User: Here is a 90-residue minibinder: GEEKIRKKIEELLKKFPGVSVEEVFREAVEFRSRYPEDLPPEGVAAVVRLSVPGLKESAVAYIETEDLRILFFVYGKTGTVDLIVTYRRR

Its target is a hydroxylase from Actinomycetes: MSEQAQAPGITDEHPGVSALLAVLAYGELAAFERLAKESEMAPDLRGRIAVGSMAATQMRNFEKLAAELESRGQDVVEATAPFQPVISRYHARTTPRNWNEALVKAYIGDGLAADFYSEIARALPDEASAAVSEVLADTSESDFVVQRVRDAITANPALRSPLTLWGRRLLSDAITQAQEVLATRDELSALIFESSADLPGIAQFFESLQTRHAERMATLGLG

Backbone model:
């Protein structure tokens, strides 16, 4: 079992570890709420069920992360409340205007969440890393969403340009949200700047999101 | 006040010589001078992206004063710096 070495000074008891779990947990809860609401835009029952199923997955992920917080003696409400403003602002700025925008946001949101979960899991002590990785194992309706977006573009190629700009907005606002989280929480600042965290690797991770996002956009048939 | 902020920006930017001290300083100072009294106790004041051709290093760094925090994401591959200014009214 060759494990990548933990950065010295990051222990399971560091308050930034609980803060990372809490921001991920609130992100899942907020995603659940938005996906459930956006399922109302579906033009047919199959679409409503698909996006509703994605929402249910986000709620299950929240429950797993909330259970991890509780096992650490944290009160879930108190731990997650500080992240409510920054995450609410992201969702307010990225409110889909129509079904196709909702589908793109659902797919891109899943991808970005997976990227962040993967990176956070690599940086955390073993117990916290395992909890985050367990969330990554859940499945989604991604094939359905991809097909519906590609079909919409095929039926109306004029959709490609505005949906491409929408996808760029989603990435930009997600990066800003993550940066704001890191900038506003003392526990996270301490974890990043006063611990042995890999600061160049963090910056490189944010740079890598552009490439991963471009791949997801291409999968949707967008540029 | 401002001299303390400028000095902190200058110290930080020694590691990133392509980033404009005056541009970063202006963003930090302009927020402080327009700080509305009815803002929440803490929040984001500004989000700025700077183009810095020739950067080679990727890094995260910050400057903190009594009521402002400026977080820098330096991206060597794209030659940009993201600058997040946050405030904490005391």
């Amino acid at each position: 079992m060759s494990e990548q070495a933990q950065a010295p000074g990051i222990t399971d008891e560091h308050p930034g570890v609980s803060a990372l779990l809490a921001v991920l947990a609130y992100g899942e809860l907020a995603a659940f709420e938005r996906l459930a609401k956006e399922s109302e835009m579906a033009p047919d029952l199959r679409g409503r069920i698909a996006v509703g199923s994605m929402a249910a997955t986000q709620m299950r992920n929240f429950e797993k992360l909330a259970a991890e917080l509780e096992s650490r003696g944290q009160d879930v409400v108190e731990a997650t409340a500080p992240f409510q403003p920054v995450i609410s602002r992201y969702h307010a700025r990225t409110t889909p205007r129509n079904w196709n925008e909702a589908l793109v946001k659902a797919y891109i949101g899943d991808g970005l969440a997976a990227d962040f979960y993967s990176e956070i899991a690599r940086a955390l002590p073993d117990e916290a890393s395992a909890a985050v990785s367990e969330v990554l194992a859940d499945t989604s309706e991604s094939d359905f969403v991809v097909q519906r977006v590609r079909d919409a573009i095929t039926a109306n190629p004029a959709l490609r340009s505005p949906l491409t700009l929408w996808g760029r907005r989603l990435l930009s606002d997600a990066i800003t949200q993550a940066q704001e989280v890191l900038a506003t929480r003392d526990e996270l600042s301490a974890l990043i700047f006063e611990s042995s965290a890999d600061l160049p690797g963090i910056a490189q991770f944010f740079e890598s999101l552009q490439t991963r996002h471009a791949e997801r956009m291409a999968t949707l048939g967008l540029g | 006040g401002e001299e303390k902020i400028r000095k902190k920006i200058e110290e930080l930017l020694k590691k990133f010589p392509g980033v404009s001290v005056e541009e970063v300083f202006r963003e930090a100072v302009e927020f402080r001078s327009r700080y509305p009294e009815d803002l929440p106790p803490e929040g984001v004041a500004a989000v700025v992206r700077l183009s810095v051709p020739g950067l080679k290093e990727s890094a995260v760094a910050y400057i903190e004063t009594e009521d402002l925090r400026i977080l820098f994401f330096v991206y060597g591959k794209t030659g940009t710096v993201d600058l997040i200014v946050t405030y904490r009214r005391r």

How does the binder sit?

Model: Every structure and outcome here is a computed prediction, not a measurement. The binder lays its strands across a mostly helical surface. Its Val60, Tyr62, Leu71 and Phe73 cover a hydrophobic patch formed by target Leu182, Phe193, Ile202 and Phe206. Binder Tyr75 and Asp82 hydrogen-bond to target Gln179, while binder Glu42 and Arg69 pair with target Arg185 and Asp186, respectively. This design is the first template, meaning the best so far, against which a mutant is compared.

User: What happens with leucine in place of the binder's Tyr75?

Model: Besides bonding to target Gln179, the tyrosine rests against target Ala203, Phe206 and Glu207. The mutant is predicted to bind more weakly and is set aside. It has no reliable pose, so the cause is uncertain.

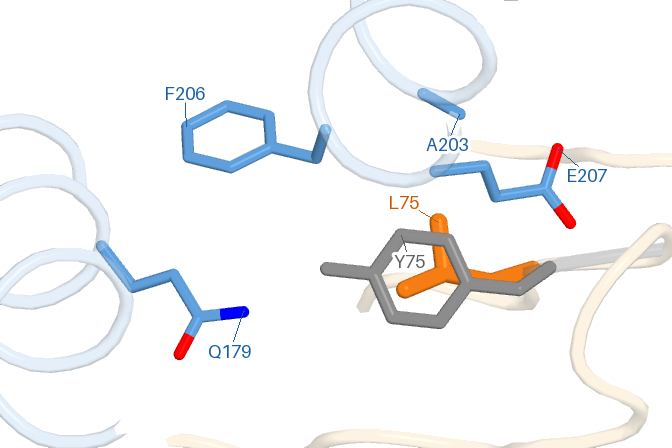
Leucine (orange) in place of Tyr75 (gray), laid onto the template's pose, with target Gln179, Phe206 and Glu207 in blue. Dashes in these pictures mark polar contacts in a single prediction; the discussion ignores those that don't recur across predictions.

User: And phenylalanine in place of Val60, with alanine in place of Thr86?

Model: Val60 touches target Phe193, Ile202 and Ala203, and Thr86 touches target Ala183 and Thr184. Predicted binding is weaker, so the template stays. The mutant cannot be placed with confidence. A ring may crowd the valine's site, but this pair cannot separate the swaps.

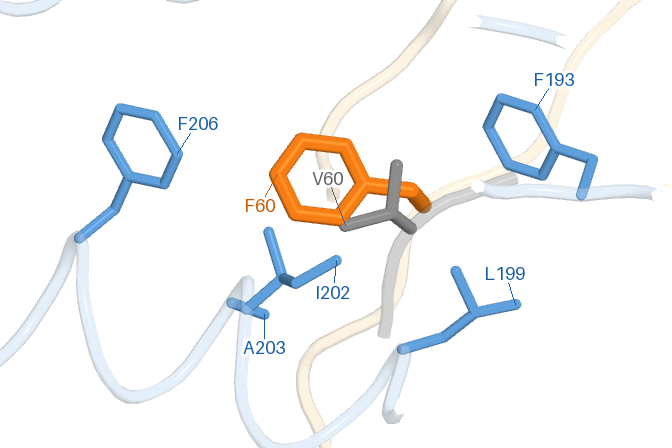
Phenylalanine in place of Val60, laid onto the template's pose beside target Phe193, Ile202 and Ala203.

User: What about arginine in place of Ala61?

Model: The alanine only grazes target Phe193. Predicted binding is about the same, and the swap is not kept. Arginine is just as peripheral, which may explain the tolerance, although binder Val60 loses target Ala203 and binder Arg88 loses its salt bridge to target Asp186.

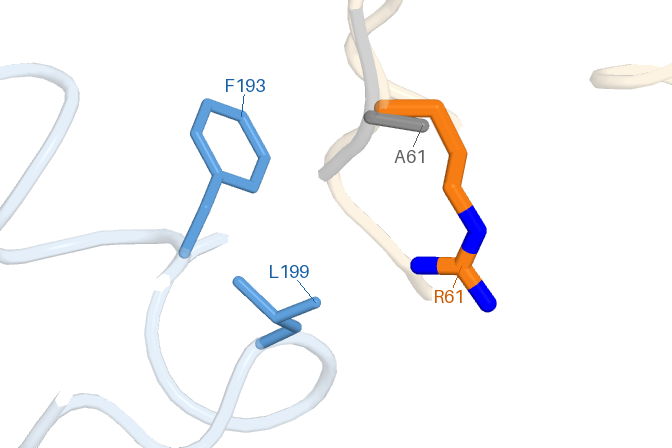
Arginine in place of Ala61, with target Phe193 and Leu199.

User: Arginine in place of Tyr62?

Model: The tyrosine lies against target Phe193. This mutant is predicted to bind more tightly and becomes the template. Arginine keeps that contact and takes over a hydrogen bond to target Ser189 from binder Arg69, while binder Val47 gains contact with target Glu180. A long carbon stem with a polar tip probably suits this edge of the hydrophobic patch.

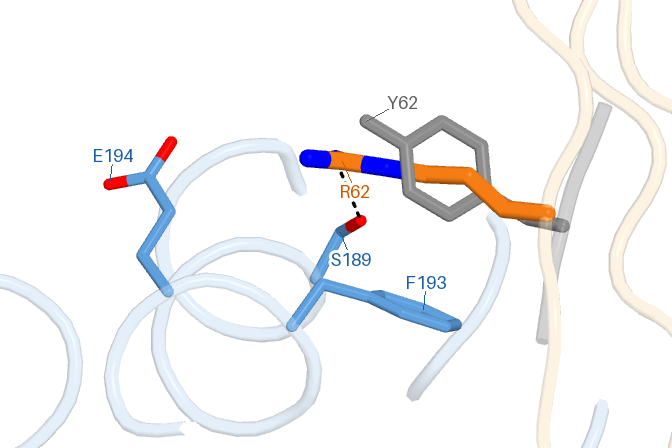
Arginine in place of Tyr62, with target Ser189, Phe193 and Glu194.

User: How does tryptophan in place of Tyr75 fare?

Model: Tyr75 still bonds to target Gln179 and meets target Ala203, Phe206 and Glu207. The swap is predicted to impair binding severely and is dropped. No trustworthy pose emerges, though one possibility is that the double ring is too bulky here.

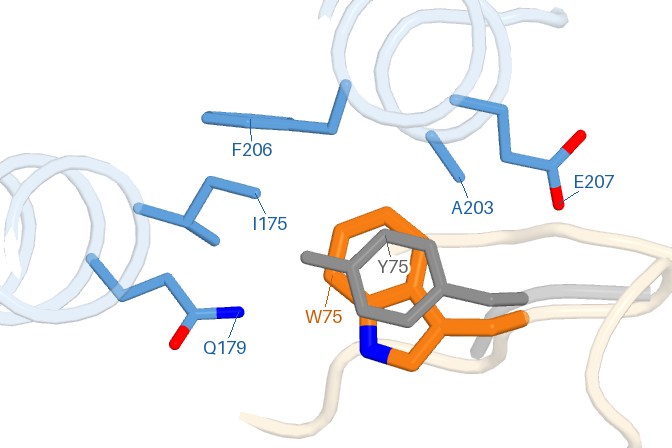
Tryptophan in place of Tyr75, with target Ile175, Gln179, Phe206 and Glu207.

User: Phenylalanine in place of Val74, together with valine in place of Ile84?

Model: Val74 just brushes target Ala203, while Ile84 contacts target Gln179, Glu180 and Ala183. Predicted binding is stronger, and both swaps enter the template. Phe74 remains marginal, Val84 keeps Gln179 and Ala183 but leaves Glu180, and binder Arg88 loses its bridge to target Asp186. These contacts do not explain the gain, and neither swap can be credited alone.

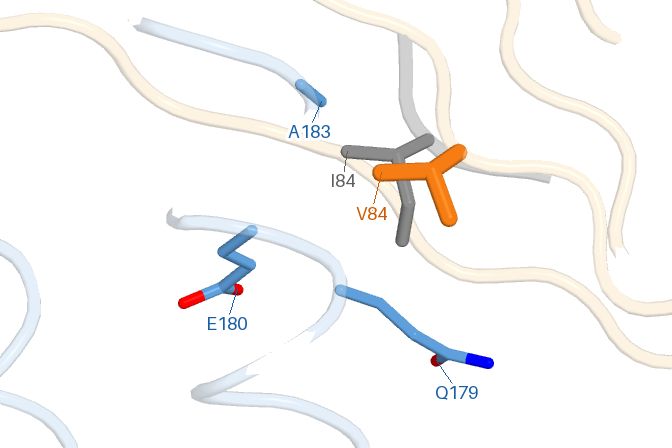
Valine in place of Ile84, with target Gln179, Glu180 and Ala183.

User: What of tyrosine in place of Phe31 and threonine in place of Val47?

Model: Phe31, in a binder helix, has no lasting contact with the target, and Val47 leans on target Thr176. Predicted binding is essentially unchanged, so the template stands. Thr47 hydrogen-bonds to target Glu180 instead, and binder Val84 also reaches that glutamate. Trading packing for a hydrogen bond may come out roughly even.

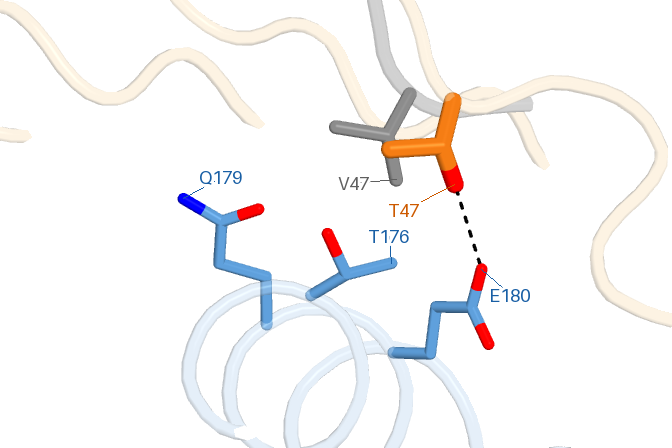
Threonine in place of Val47, with target Thr176 and Glu180.

User: Methionine in place of Lys77?

Model: This loop lysine lies against target Glu207 and bonds to it through the backbone. The mutant is predicted to bind about equally well and is not adopted. Methionine preserves both interactions, suggesting that the positive charge contributes little.

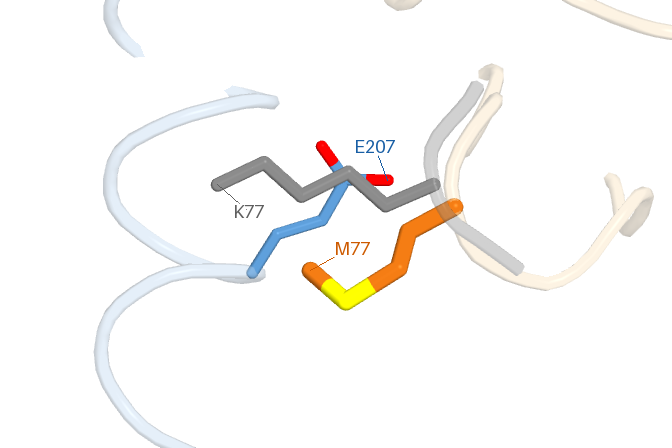
Methionine in place of Lys77, with target Glu207.

User: What about methionine in place of Leu71, with alanine in place of Thr86?

Model: Leu71 sits among target Leu182, Ala183 and Phe193, and Thr86 against target Ala183 and Thr184. The pair is predicted to improve binding greatly, making this the template. Both new residues keep the same partners. Binder Arg69 now packs against and bonds to target Ser189, and binder Phe73 reaches target Ile202. The strands may settle more snugly, though this mutant alone cannot show which swap is responsible.

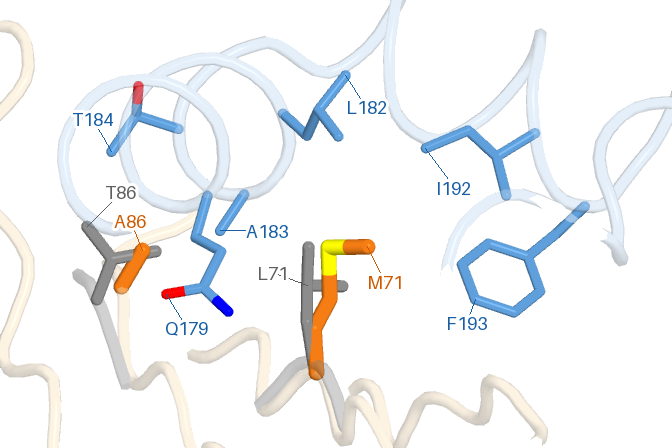
Methionine in place of Leu71 and alanine in place of Thr86, with target Leu182, Ala183, Thr184 and Phe193.

User: Tyrosine in place of Arg69, plus methionine in place of Tyr75?

Model: Arg69 forms a salt bridge with target Asp186 and hydrogen-bonds to target Ser189 and the backbone of target Ala183. Tyr75 spans target Gln179, Ala203, Phe206 and Glu207. Predicted binding is far weaker, and neither swap is kept. There is no dependable pose. Losing the arginine's polar network is a plausible cause, but the methionine may contribute.

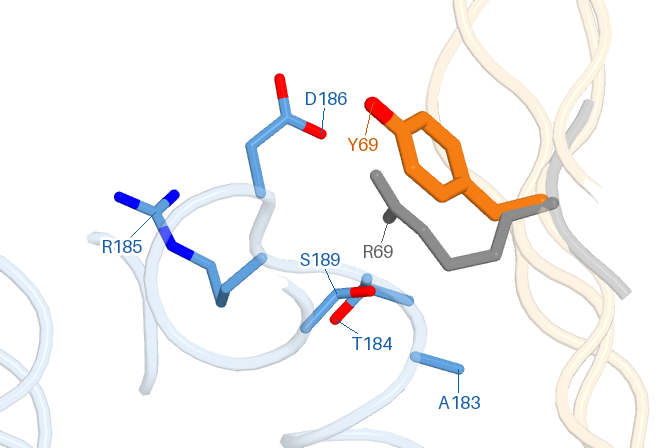
Tyrosine in place of Arg69, laid onto the template's pose near target Ala183, Asp186 and Ser189.

User: And tyrosine in place of both Arg69 and the binder's Arg89?

Model: Arg69 holds the network just described, whereas binder Arg89 scarcely reaches target Asp186. This mutant is predicted to bind much more weakly, so the template stays. The binder docks differently, with Tyr69 on target Thr176. Its Tyr89 meets target Arg168, Arg169 and Ser172 and makes a backbone hydrogen bond to target Arg93. Arg69 probably helps fix the pose, although it is not swapped alone.

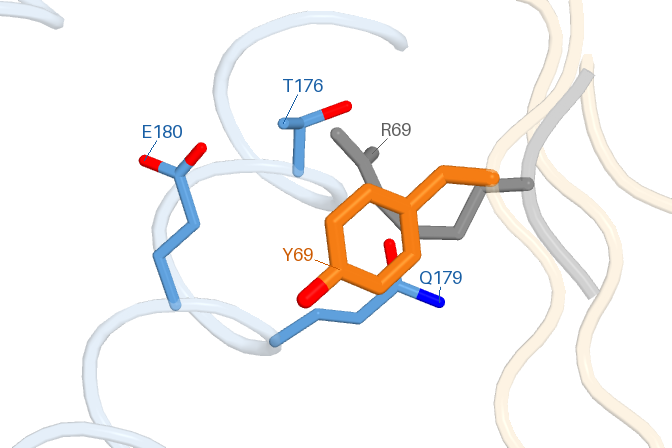
Tyrosine in place of Arg69, with the template laid onto the mutant's pose near target Thr176, Gln179 and Glu180.

User: Valine in place of Phe73, with methionine in place of Tyr75?

Model: Phe73 covers target Gln179, Leu182, Ile202 and Phe206, beside Tyr75 and its bond to Gln179. The swaps are predicted to impair binding greatly and are discarded. Val73 reaches only target Ala203, and Met75 keeps only target Phe206 and Glu207. Binder Met71 picks up Gln179, but other contacts go, including a salt bridge that the template now makes from Arg62 to target Glu194. Valine likely leaves the patch underfilled, though either swap could matter.

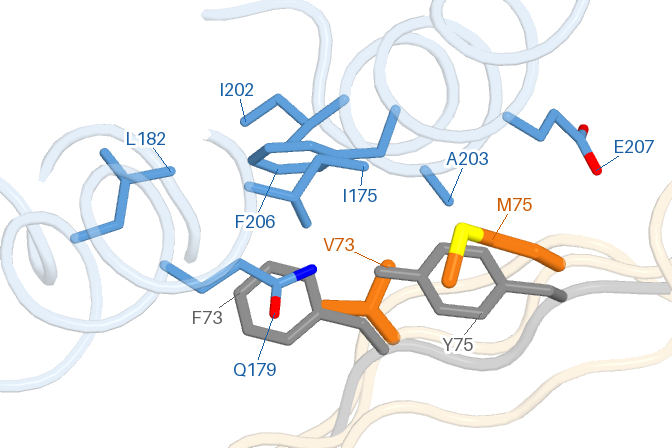
Valine in place of Phe73 and methionine in place of Tyr75, with target Gln179, Leu182, Ile202 and Phe206.

User: How about aspartate in place of Glu42 and histidine in place of Phe74?

Model: Glu42, in a loop, pairs with target Arg185, and Phe74 skims target Ala203. Predicted binding is much weaker, leaving the template as it is. Asp42 pairs with target Arg89 instead, touches target Pro85 and Val86, and approaches the negative charge of target Glu180. Binder Gly43 loses its backbone bond to target Arg89, and the binder's own Arg89 nears target Arg185. These like charges may repel. His74 still hardly meets the target, but cannot be ruled out.

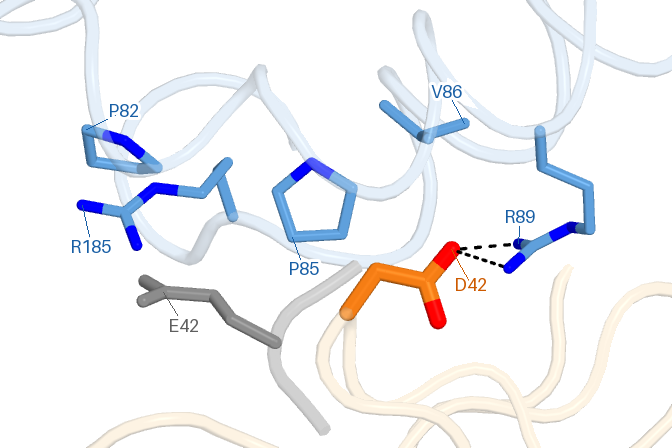
Aspartate in place of Glu42, with target Pro85, Val86, Arg89 and Arg185.

User: Lysine in place of Met71?

Model: The methionine nestles against target Leu182, Ala183 and Phe193. The mutant is predicted to bind far more weakly and is rejected. It has no convincing pose, probably because burying a charge among these nonpolar groups is costly.

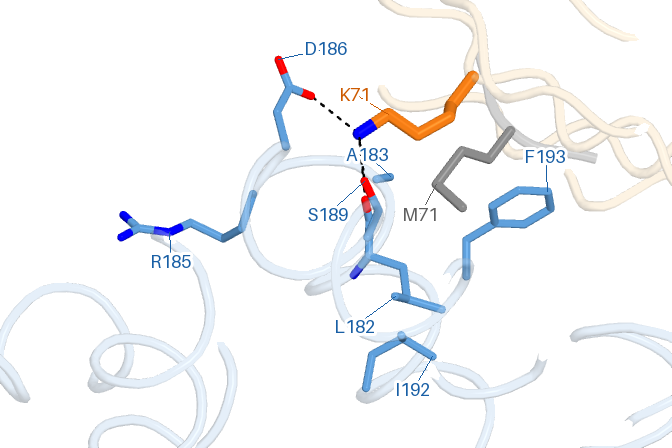
Lysine in place of Met71, with target Leu182, Ala183 and Phe193.

User: Threonine in place of Val48, with aspartate in place of Tyr75?

Model: Val48 makes no consistent target contact, while Tyr75 engages target Gln179, Ala203, Phe206 and Glu207. Predicted binding is about level, and the template is retained. Asp75 loses the tyrosine's interactions and sits near the like-charged Glu207, which loses its backbone bonds from binder Gly76 and Lys77. Meanwhile binder Ser58 settles against Ala203 and Glu207, and binder Arg62 bonds to the backbone of target Ser189. That may compensate, but the contacts do not really explain why aspartate is tolerated when leucine and tryptophan are not.

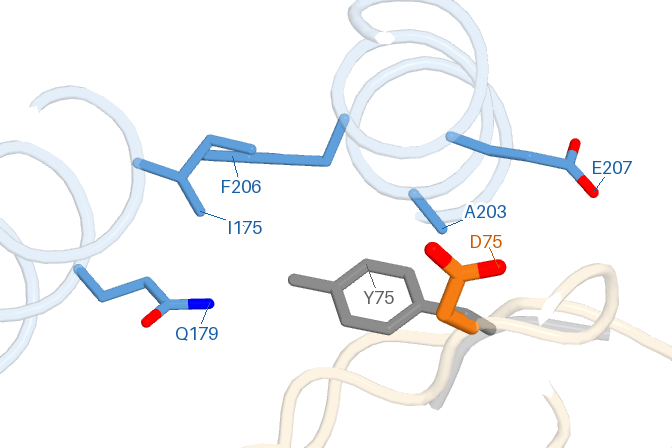
Aspartate in place of Tyr75, with target Gln179, Ala203, Phe206 and Glu207.

User: What does leucine in place of Met71 do?

Model: Met71 touches target Leu182, Ala183 and Phe193. Predicted binding hardly changes, and methionine stays in the template. Leucine meets the same residues, so either nonpolar chain seems to serve. This points to Ala86 as the likely source of the earlier paired gain, and to Phe60 as the likely burden when it accompanies Ala86.

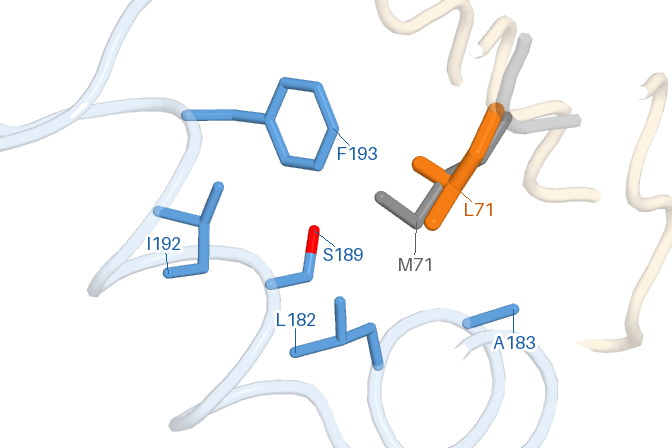
Leucine in place of Met71, with target Leu182, Ala183 and Phe193.

User: Tyrosine in place of Arg62, with aspartate in place of Phe74?

Model: Arg62 bonds to target Ser189, rests on target Phe193 and pairs with target Glu194, while Phe74 only brushes target Ala203. The mutant is predicted to bind much more weakly and is not carried forward. Its pose is unresolved. Losing the arginine's polar contacts fits the earlier comparison at position 62, and aspartate, a poor strand former, may add to the cost.

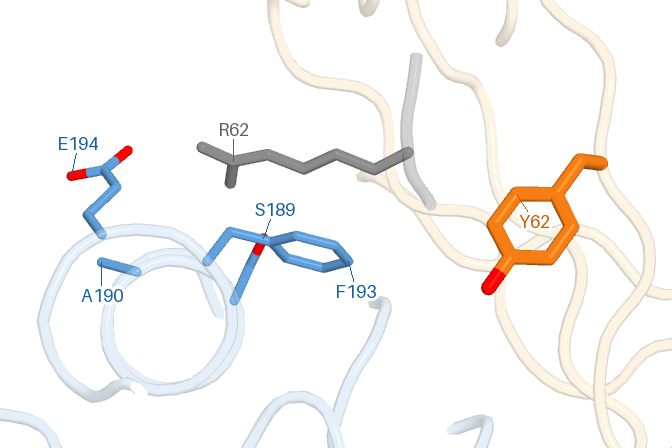
Tyrosine in place of Arg62, laid onto the template's pose beside target Ser189, Phe193 and Glu194.

User: Which design comes out best?

Model: The template carrying Arg62, Met71, Phe74, Val84 and Ala86, which is predicted to bind far more tightly than the start and has a confidently modelled interface. Its sequence is: GEEKIRKKIEELLKKFPGVSVEEVFREAVEFRSRYPEDLPPEGVAAVVRLSVPGLKESAVARIETEDLRIMFFFYGKTGTVDLVVAYRRR

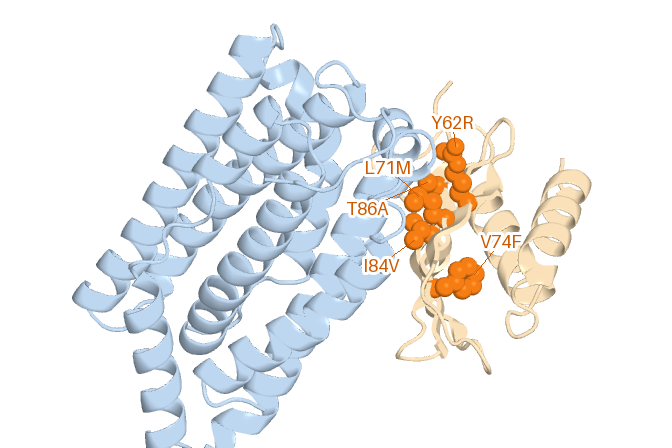
The whole final complex, with the target pale blue, the binder pale orange and side chains that differ from the start as orange spheres.

User: So what does this target want from a binder?

Model: The predictions favor a nonpolar center on the strands, covering target Leu182, Phe193, Ile202 and Phe206. That means methionine or leucine at binder position 71 and, judging from paired swaps, valine at 60 and phenylalanine at 73. Small residues appear to suit the surface around target Ala183, especially alanine at 86. Valine at 84 and phenylalanine at 74 are favored as a pair.

Around that center, they favor long charged side chains: arginine at 62 toward target Ser189 and Glu194 and, less directly shown, arginine at 69 toward target Asp186 and glutamate at 42 toward target Arg185. Tyrosine at 75 is a sound choice beside target Gln179, although one aspartate mutant matches it.

They disfavor lysine at 71 and leucine or tryptophan at 75, and probably also a ring at 60, a small residue at 73, a shorter acid at 42 and the loss of Arg69.